# Mutations in an antibody Fv against an Imm1 family immunity protein

The target was an Imm1 family immunity protein from Prauserella.

Target sequence: MVALDAWYDHDGPTRVTTAAELDAVLDTVAAMSGPTLVAFNAADDPASAGLLNVGLDAERGVGVVHHAGRGRGYFSLGEASNVDTMLYYYMGSDTEFPPQSEIPVADVRRAAHEYFVNGALPASVIRWQRDERSTV

Starting Fv, numbered sequentially along each chain: VH: QVQLVQSGAEVKKPGASVKVSCKASGYRLRDYWIGWFRQAPGQGLEWIGDIHPLTRLRNYNEIFKGKATMTADTSTNTAYMELSSLRSEDTAVYYCSRGSIGGNRAYWGQGTLVTVSS VL: DIQMTQRPDSLSASVGDRVTMSCKSSQSLFSSRDGRNVLTWYQQKPGQPPKLLIYWASTRESGVPDRFSGSGSGTDFTFTISSLQPEDIATYYCQNTLYLPQTFGQGTKVEIK

A model of the two together, with the target as the first chain:
Amino acid sequence: MVALDAWYDHDGPTRVTTAAELDAVLDTVAAMSGPTLVAFNAADDPASAGLLNVGLDAERGVGVVHHAGRGRGYFSLGEASNVDTMLYYYMGSDTEFPPQSEIPVADVRRAAHEYFVNGALPASVIRWQRDERSTV
Amino acid sequence: QVQLVQSGAEVKKPGASVKVSCKASGYRLRDYWIGWFRQAPGQGLEWIGDIHPLTRLRNYNEIFKGKATMTADTSTNTAYMELSSLRSEDTAVYYCSRGSIGGNRAYWGQGTLVTVSS
Amino acid sequence: DIQMTQRPDSLSASVGDRVTMSCKSSQSLFSSRDGRNVLTWYQQKPGQPPKLLIYWASTRESGVPDRFSGSGSGTDFTFTISSLQPEDIATYYCQNTLYLPQTFGQGTKVEIK
């Protein structure tokens, strides 16, 4: 398990050191009005795990995941039926997520826990599409 | 005292590229969205896009997709915007600005004039 | 895209006059998430970047003189200078930041007679 910093408001970060603390952060974000993001990084070595951005829309039972590693980024890839861009709020602005990026909230939460456990791109529960504009 | 200082004016030929820098001081670039705007001579303001340096998420105005590329370097506290395949219509002053809650912009760079002429 | 329409395009007034201008959006700018009308007013003088005056339709930015005010809701917004000063010669812009793409009105140019 990797200690995380969670960023979802201007008072942050919120430190996450247990699975229960991770769920508390995800529950807090899910309770916010409308689709909303929280950003995670490894607290002690932020570059080691990449950045994981988790979006939750509790009303629709879906969310999104974005991972930004060394010059490469990935969006979650869900079912082909959604052809629209999706907006998730982060810290004063909405953020566009590409078509087909929404996945069931249960898979979003499992991906967040995999990232927490392994400190790496979560690959076992979700499929990924390349973020074609990720040049950090 | 938050400041955004942009790179100097550029003169380019059609087909070239230009990269404008925006160096932040007085705060951590990683904490806020940075937006890019343009204003052609005698014209109003256009939003190009926004980048969040911490999350590395980007929003582009559709008319600038494929034209503008926004990046950020948190280690040097500097944001960048590159324009490709320049045309004479791209002649404008380009601004960076820090976003805030509600999307308002209290802090602006001084502007960078990009002139595209043969 | 949300269109932002400002009126008038330009105006001339004397020092001390009350000046008003309007901004209309093609869709409501009320945010249920924020409980606010997400509409921003800027002042821009030649050769300078825009200066933030009013956000959330009616909240004055820190350090902005109280002769500047904003009002309105939904699709209809008004910006007022209660007593025009010589240094208020500028173009004034309203901006939508609730919906993407972010859009500006075409501006209202204010001149002194």

Every structure and binding outcome described here was predicted by computation, and none was measured.

## Step 1: heavy-chain Leu54Tyr and Asn59Gly, light-chain Arg33Leu

With these mutations, the binder was expected to bind far less tightly than the starting design. Heavy-chain Leu54 had rested against target Trp7, and light-chain Arg33 against target Tyr89. Heavy-chain Asn59 had hydrogen-bonded to the target backbone at Asp94 and Glu96, which glycine has no side chain to do. The variant could not be placed reliably on the target, so its contacts were unknown.

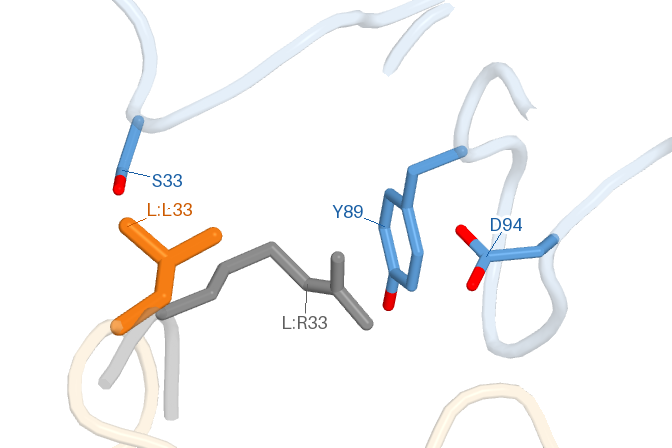
Light-chain Arg33Leu laid onto the earlier pose, with the old side chain gray, the new one orange, and target Ser33, Tyr89 and Asp94 blue. Throughout, dashed lines are the polar contacts of just the one model drawn; the text follows the consensus of the predictions, so the two can differ.

## Step 2: heavy-chain Leu57Ser and Arg58Met, light-chain Arg33Trp

This binder was predicted to grip the target far worse than the start, and its binding mode was uncertain. Heavy-chain Leu57 had nestled against target His66, Thr95 and Phe97, while heavy-chain Arg58 only grazed the target's C-terminus. A small, polar serine probably suited that partly aromatic patch poorly, although the three effects could not be separated.

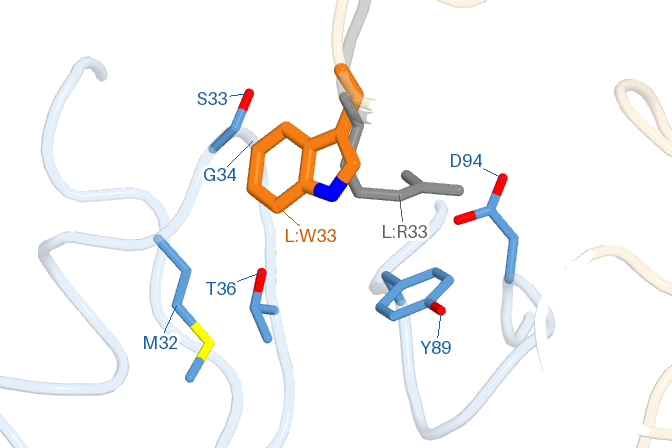
Light-chain Arg33Trp laid onto the earlier pose, near target Ser33, Thr36 and Tyr89.

## Step 3: heavy-chain Leu57Val

Status of Leu57Val: predicted affinity greatly diminished versus the running best, still the starting design. No dependable complex emerged. Valine is hydrophobic like leucine, but is shorter and branches next to the backbone. This single mutation suggested that contact with target His66, Thr95 and Phe97 depended on reach and shape as well as hydrophobicity.

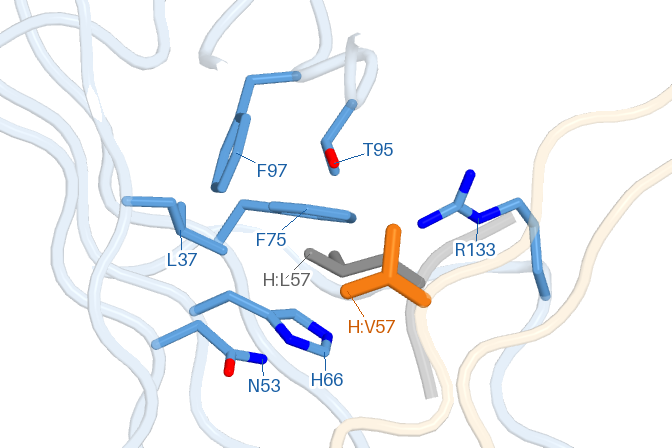
Heavy-chain Leu57Val among target His66, Phe75, Thr95 and Phe97.

## Step 4: heavy-chain Leu54Tyr, Leu57Asn and Arg58Leu

With these three CDR-H2 mutations, the binder was expected to bind much less tightly than the start. Its placement was too uncertain to assign contacts. Asparagine resembles leucine in size but would offer target Phe97 a polar amide. That mismatch was a plausible cause, though the tyrosine introduced near target Trp7 or the loss of heavy-chain Arg58 could have contributed.

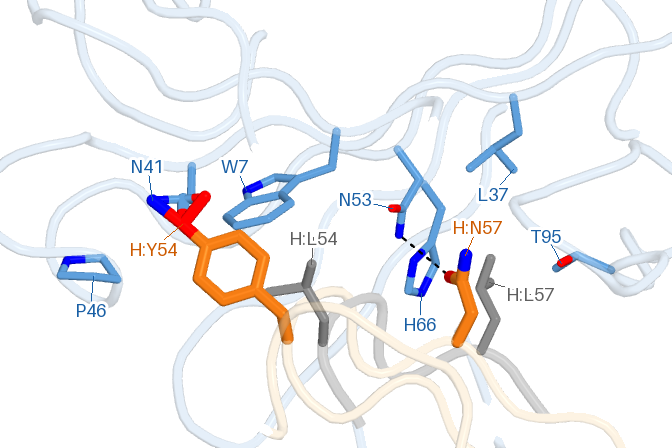
Heavy-chain Leu57Asn and Leu54Tyr with target Trp7, Asn41, His66 and Thr95.

## Step 5: heavy-chain Arg30Glu and Leu57Arg, light-chain Arg33Leu

The modelled grip was far worse than that of the start, with no trustworthy bound structure. Heavy-chain Arg30 had only brushed target Trp7 and Asn41 before its charge was reversed. The other mutations were likelier culprits: one put a charge where leucine had met target Phe97, and the other removed the arginine lying against target Tyr89.

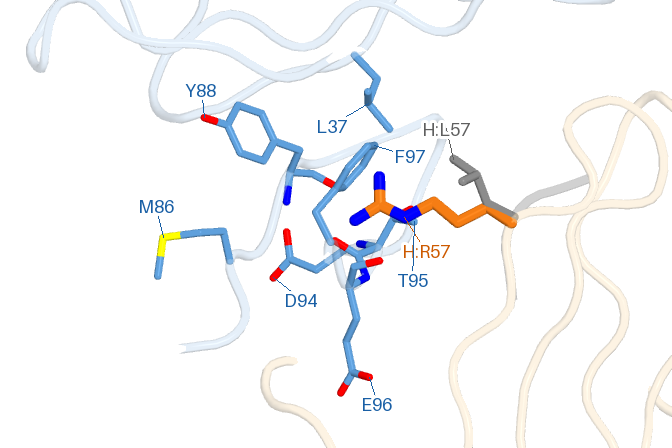
Heavy-chain Leu57Arg laid onto the earlier pose, near target Thr95, Glu96 and Phe97.

## Step 6: heavy-chain Arg30Met and Thr55Ser, light-chain Arg33Tyr

Status of this combination: computed affinity fell sharply versus the running best. Heavy-chain Thr55 had touched target Asn53 and Tyr90, and serine would offer them one methyl group less. Tyrosine at light-chain position 33 removed a flexible, charged neighbor of target Tyr89. Without a reliable complex, the loss could not be assigned to any one mutation.

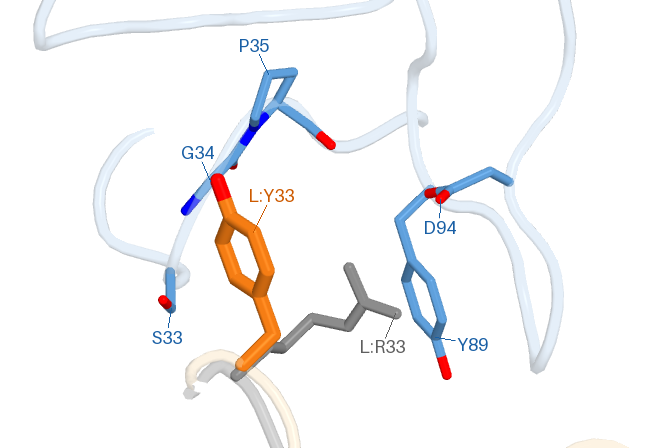
Light-chain Arg33Tyr laid onto the earlier pose, near target Ser33, Pro35 and Tyr89.

## Step 7: heavy-chain Leu54Met, Leu57Phe and Asn59Tyr

With these mutations, the binder was expected to bind far more weakly than the start, and its position on the target was unresolved. Two aromatic rings replaced smaller side chains that had both touched target Thr95. Crowding may have followed, along with loss of the asparagine's hydrogen bonds. The effect of methionine near target Trp7 was not isolated.

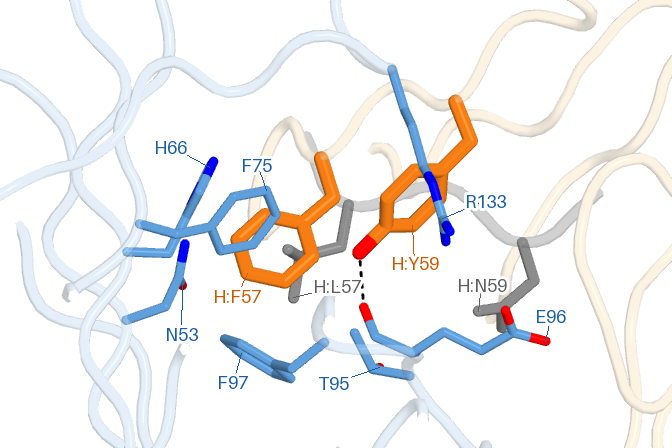
Heavy-chain Leu57Phe and Asn59Tyr with target His66, Thr95, Glu96 and Phe97.

## Step 8: light-chain Arg33Asn

With Arg33Asn alone, this binder was predicted to grip far worse, and the starting design remained the running best. No convincing bound arrangement was found. Arginine's long chain and flat, charged tip suit an aromatic partner such as target Tyr89, and the short, neutral asparagine probably could not substitute. Losing this arginine might also have contributed in steps 1, 2, 5 and 6.

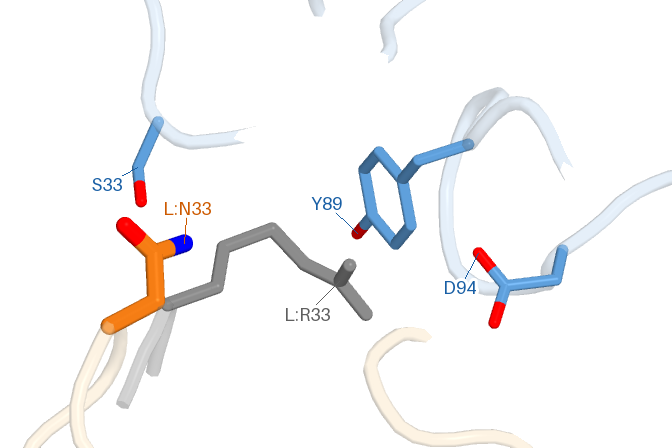
Light-chain Arg33Asn laid onto the earlier pose, near target Ser33, Tyr89 and Asp94.

## Step 9: light-chain Asp34Phe

Status of Asp34Phe: predicted affinity improved over the running best, and the mutation was carried forward. The aspartate had made no lasting contact, whereas phenylalanine settled against target Tyr89. An aromatic ring likely covered that tyrosine better than a small carboxylate could. Elsewhere, heavy-chain Gly103 gained a backbone-to-backbone hydrogen bond with target Gly92.

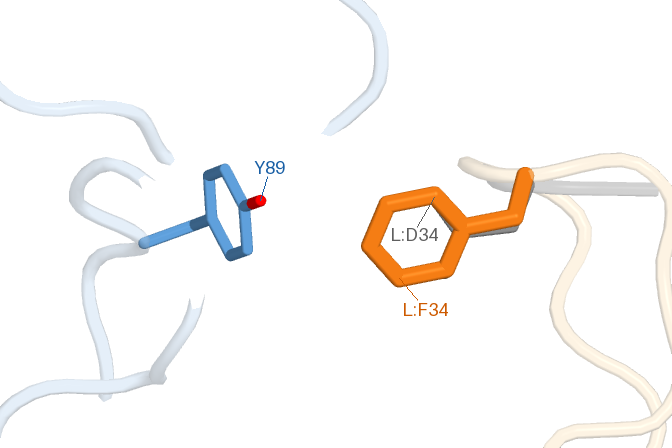
Light-chain Asp34Phe beside target Tyr89.

## Step 10: heavy-chain Leu54Phe and Thr55Val, light-chain Leu100Phe

With these mutations, the binder was expected to bind far more tightly than the step 9 design, and all three were kept. Heavy-chain Phe54 retained the contact with target Trp7 and added target Leu51. Heavy-chain Val55 also reached that leucine, while preserving threonine's contacts with target Asn53 and Tyr90. Its hydrogen bond to target Asn53 came from the backbone and so survived removal of the hydroxyl.

Light-chain Phe100 pressed against target Leu87 and Asp94, which leucine had only skimmed in the running best. Heavy-chain Leu57 gained target Phe75 but lost target Asn53, heavy-chain Asn59 gained packing and a hydrogen bond with target Thr95, and heavy-chain Trp33 lost its packing against target Tyr90. Fuller hydrophobic coverage plausibly explained the gain, but the credit belonged to the set.

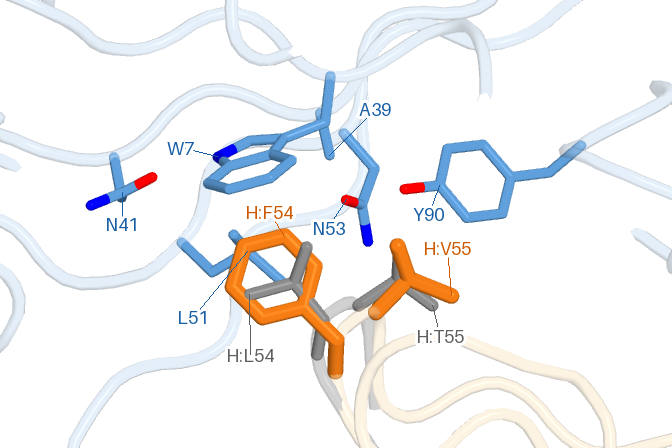
Heavy-chain Thr55Val and Leu54Phe with target Trp7, Leu51, Asn53 and Tyr90.

## Step 11: heavy-chain Arg28Tyr, light-chain Ser32Gly and Arg33Asn

This binder's computed grip was far worse than that of the step 10 design, and it could not be positioned with confidence. In the running best, light-chain Arg33 lay against target Ser33, Gly34 and Tyr89, and hydrogen-bonded to target Thr36 and the target backbone at Ser33 and Pro35. The other two replaced residues had made little or no contact. Together with step 8, this pointed to Arg33Asn as the likely cause.

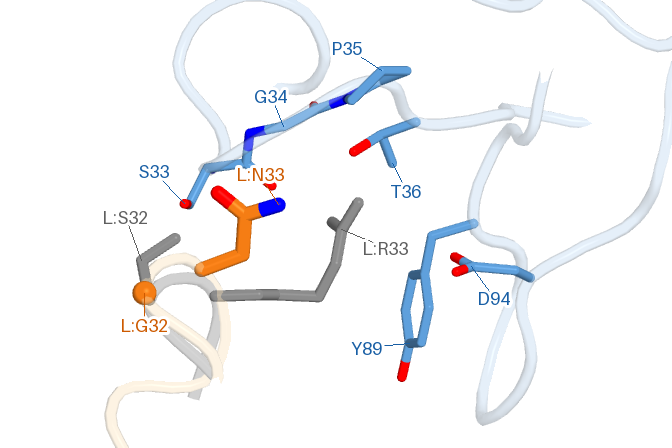
Light-chain Arg33Asn and Ser32Gly laid onto the earlier pose, near target Ser33, Pro35, Thr36 and Tyr89.

## Step 12: heavy-chain Arg28Leu and Leu57Ile, light-chain Ser32Arg

Status of these mutations: predicted affinity diminished versus the running best, and they were dropped. Heavy-chain Ile57 still met target His66, Thr95 and Phe97 but lost target Phe75, and heavy-chain Asn59 lost its hydrogen bond and packing with target Thr95. Heavy-chain position 28 stayed out of steady contact, and light-chain position 32 still just grazed target Ser33. Isoleucine branches next to the backbone as valine does, so shape was again a likely problem.

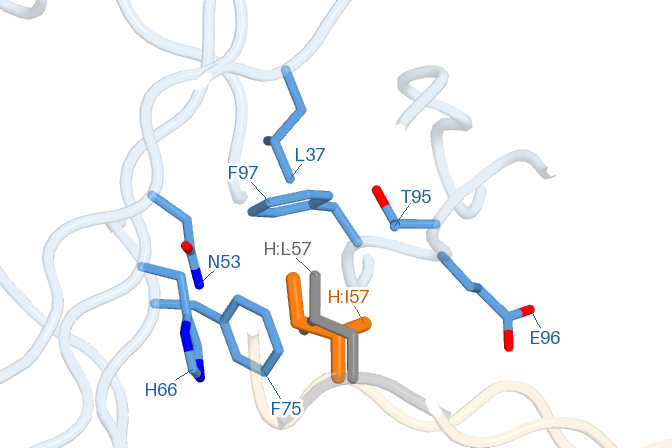
Heavy-chain Leu57Ile among target His66, Phe75, Thr95 and Phe97.

## Step 13: heavy-chain Gly99Lys and Ile101Lys, light-chain Ser32Lys

With three new lysines, the binder was expected to bind more tightly than the step 10 design, and it became the running best. Where glycine had made no stable contact, heavy-chain Lys99 lay along target Gly92 and Ser93 and hydrogen-bonded to both. Heavy-chain Lys101 replaced a loosely engaged isoleucine, resting against target His10 and Met91 while its backbone hydrogen-bonded to target Tyr89 and Gly92.

Light-chain Lys32, like the serine, hardly met target Ser33. Heavy-chain Phe54 added target Asn41, and heavy-chain Arg58 gained contact with target Ser134 and a hydrogen bond to target Thr135. Neither CDR-H3 lysine formed a salt bridge, so reach and hydrogen bonding seemed a better explanation than charge pairing, although no mutation was tested alone.

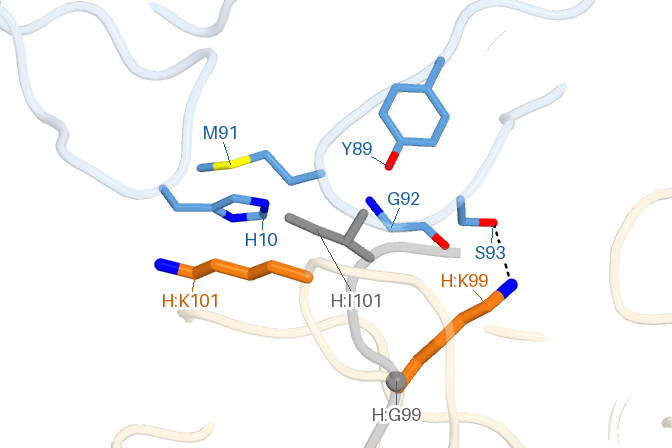
Heavy-chain Ile101Lys and Gly99Lys with target His10, Tyr89, Met91, Gly92 and Ser93.

## Step 14: heavy-chain Arg30Thr

With Arg30Thr, this binder was predicted to grip about as well as the running best, and the mutation was not kept. Arginine had brushed target Trp7, and threonine made no persistent contact. Heavy-chain Lys65 gained contact with target Arg133, while heavy-chain Phe54 lost target Asn41. The replaced arginine appeared to contribute little.

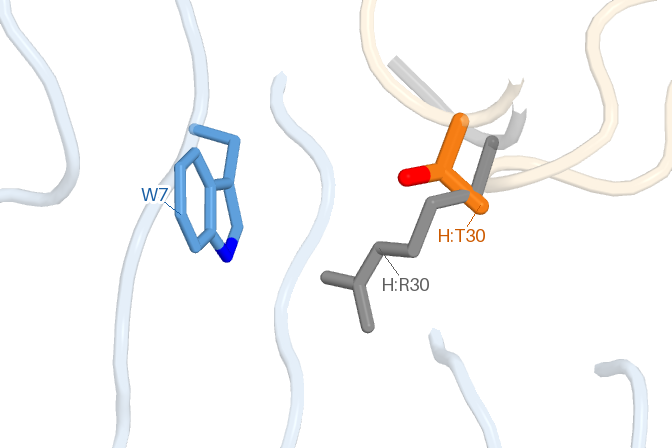
Heavy-chain Arg30Thr near target Trp7.

## Step 15: heavy-chain Lys99Gly and Lys101Ala, light-chain Phe34Asp

Status of this set: computed affinity diminished versus the running best, which stayed unchanged. Heavy-chain Gly99 and light-chain Asp34, both starting residues, again lacked stable contacts, and heavy-chain Ala101 only grazed target Gly92. Elsewhere, heavy-chain Phe54 lost target Asn41, heavy-chain Arg58 lost a hydrogen bond to target Thr135, and heavy-chain Lys65 lost its salt bridge with target Glu96. The result supported the combined value of longer side chains reaching target Tyr89 through Ser93.

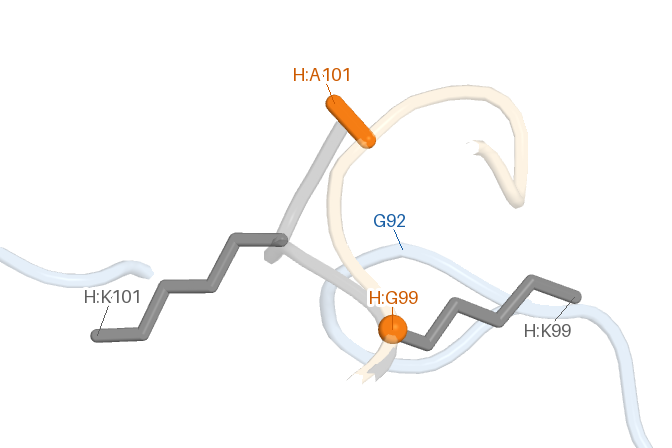
Heavy-chain Lys101Ala and Lys99Gly near target Gly92, with the old binder laid onto the new pose.

## The best design and what the predictions favored

The step 13 design was best overall, with predicted binding far stronger than at the start. It carried heavy-chain Leu54Phe, Thr55Val, Gly99Lys and Ile101Lys, and light-chain Ser32Lys, Asp34Phe and Leu100Phe.

Final Fv: VH: QVQLVQSGAEVKKPGASVKVSCKASGYRLRDYWIGWFRQAPGQGLEWIGDIHPFVRLRNYNEIFKGKATMTADTSTNTAYMELSSLRSEDTAVYYCSRKSKGGNRAYWGQGTLVTVSS VL: DIQMTQRPDSLSASVGDRVTMSCKSSQSLFSKRFGRNVLTWYQQKPGQPPKLLIYWASTRESGVPDRFSGSGSGTDFTFTISSLQPEDIATYYCQNTLYFPQTFGQGTKVEIK

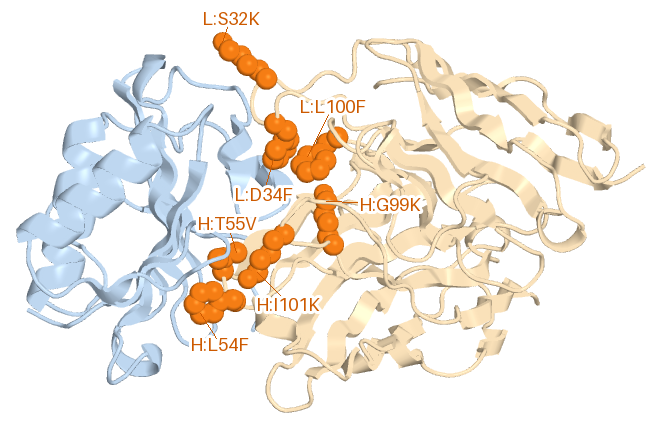
The final complex, with the target pale blue, the binder pale orange, and side chains that differ from the start as orange spheres.

The predictions favored two anchors: leucine at heavy-chain position 57, against target His66, Phe75 and Phe97, and arginine at light-chain position 33, spanning target Tyr89 and Ser33 through Thr36. Heavy-chain Trp33 and Asn59 supplied hydrogen bonds to the target backbone.

Around these, the models preferred an aromatic ring at light-chain position 34 for target Tyr89. As a group, they favored phenylalanine and valine at heavy-chain positions 54 and 55 over target Leu51, with phenylalanine at light-chain position 100 against target Leu87. Also within a group, they favored long lysines at heavy-chain positions 99 and 101 around target Gly92.

The changes to avoid, by these predictions, were replacing light-chain Arg33, trimming the side chains that reached target Tyr89 through Ser93, and altering heavy-chain Leu57, where even valine fared far worse.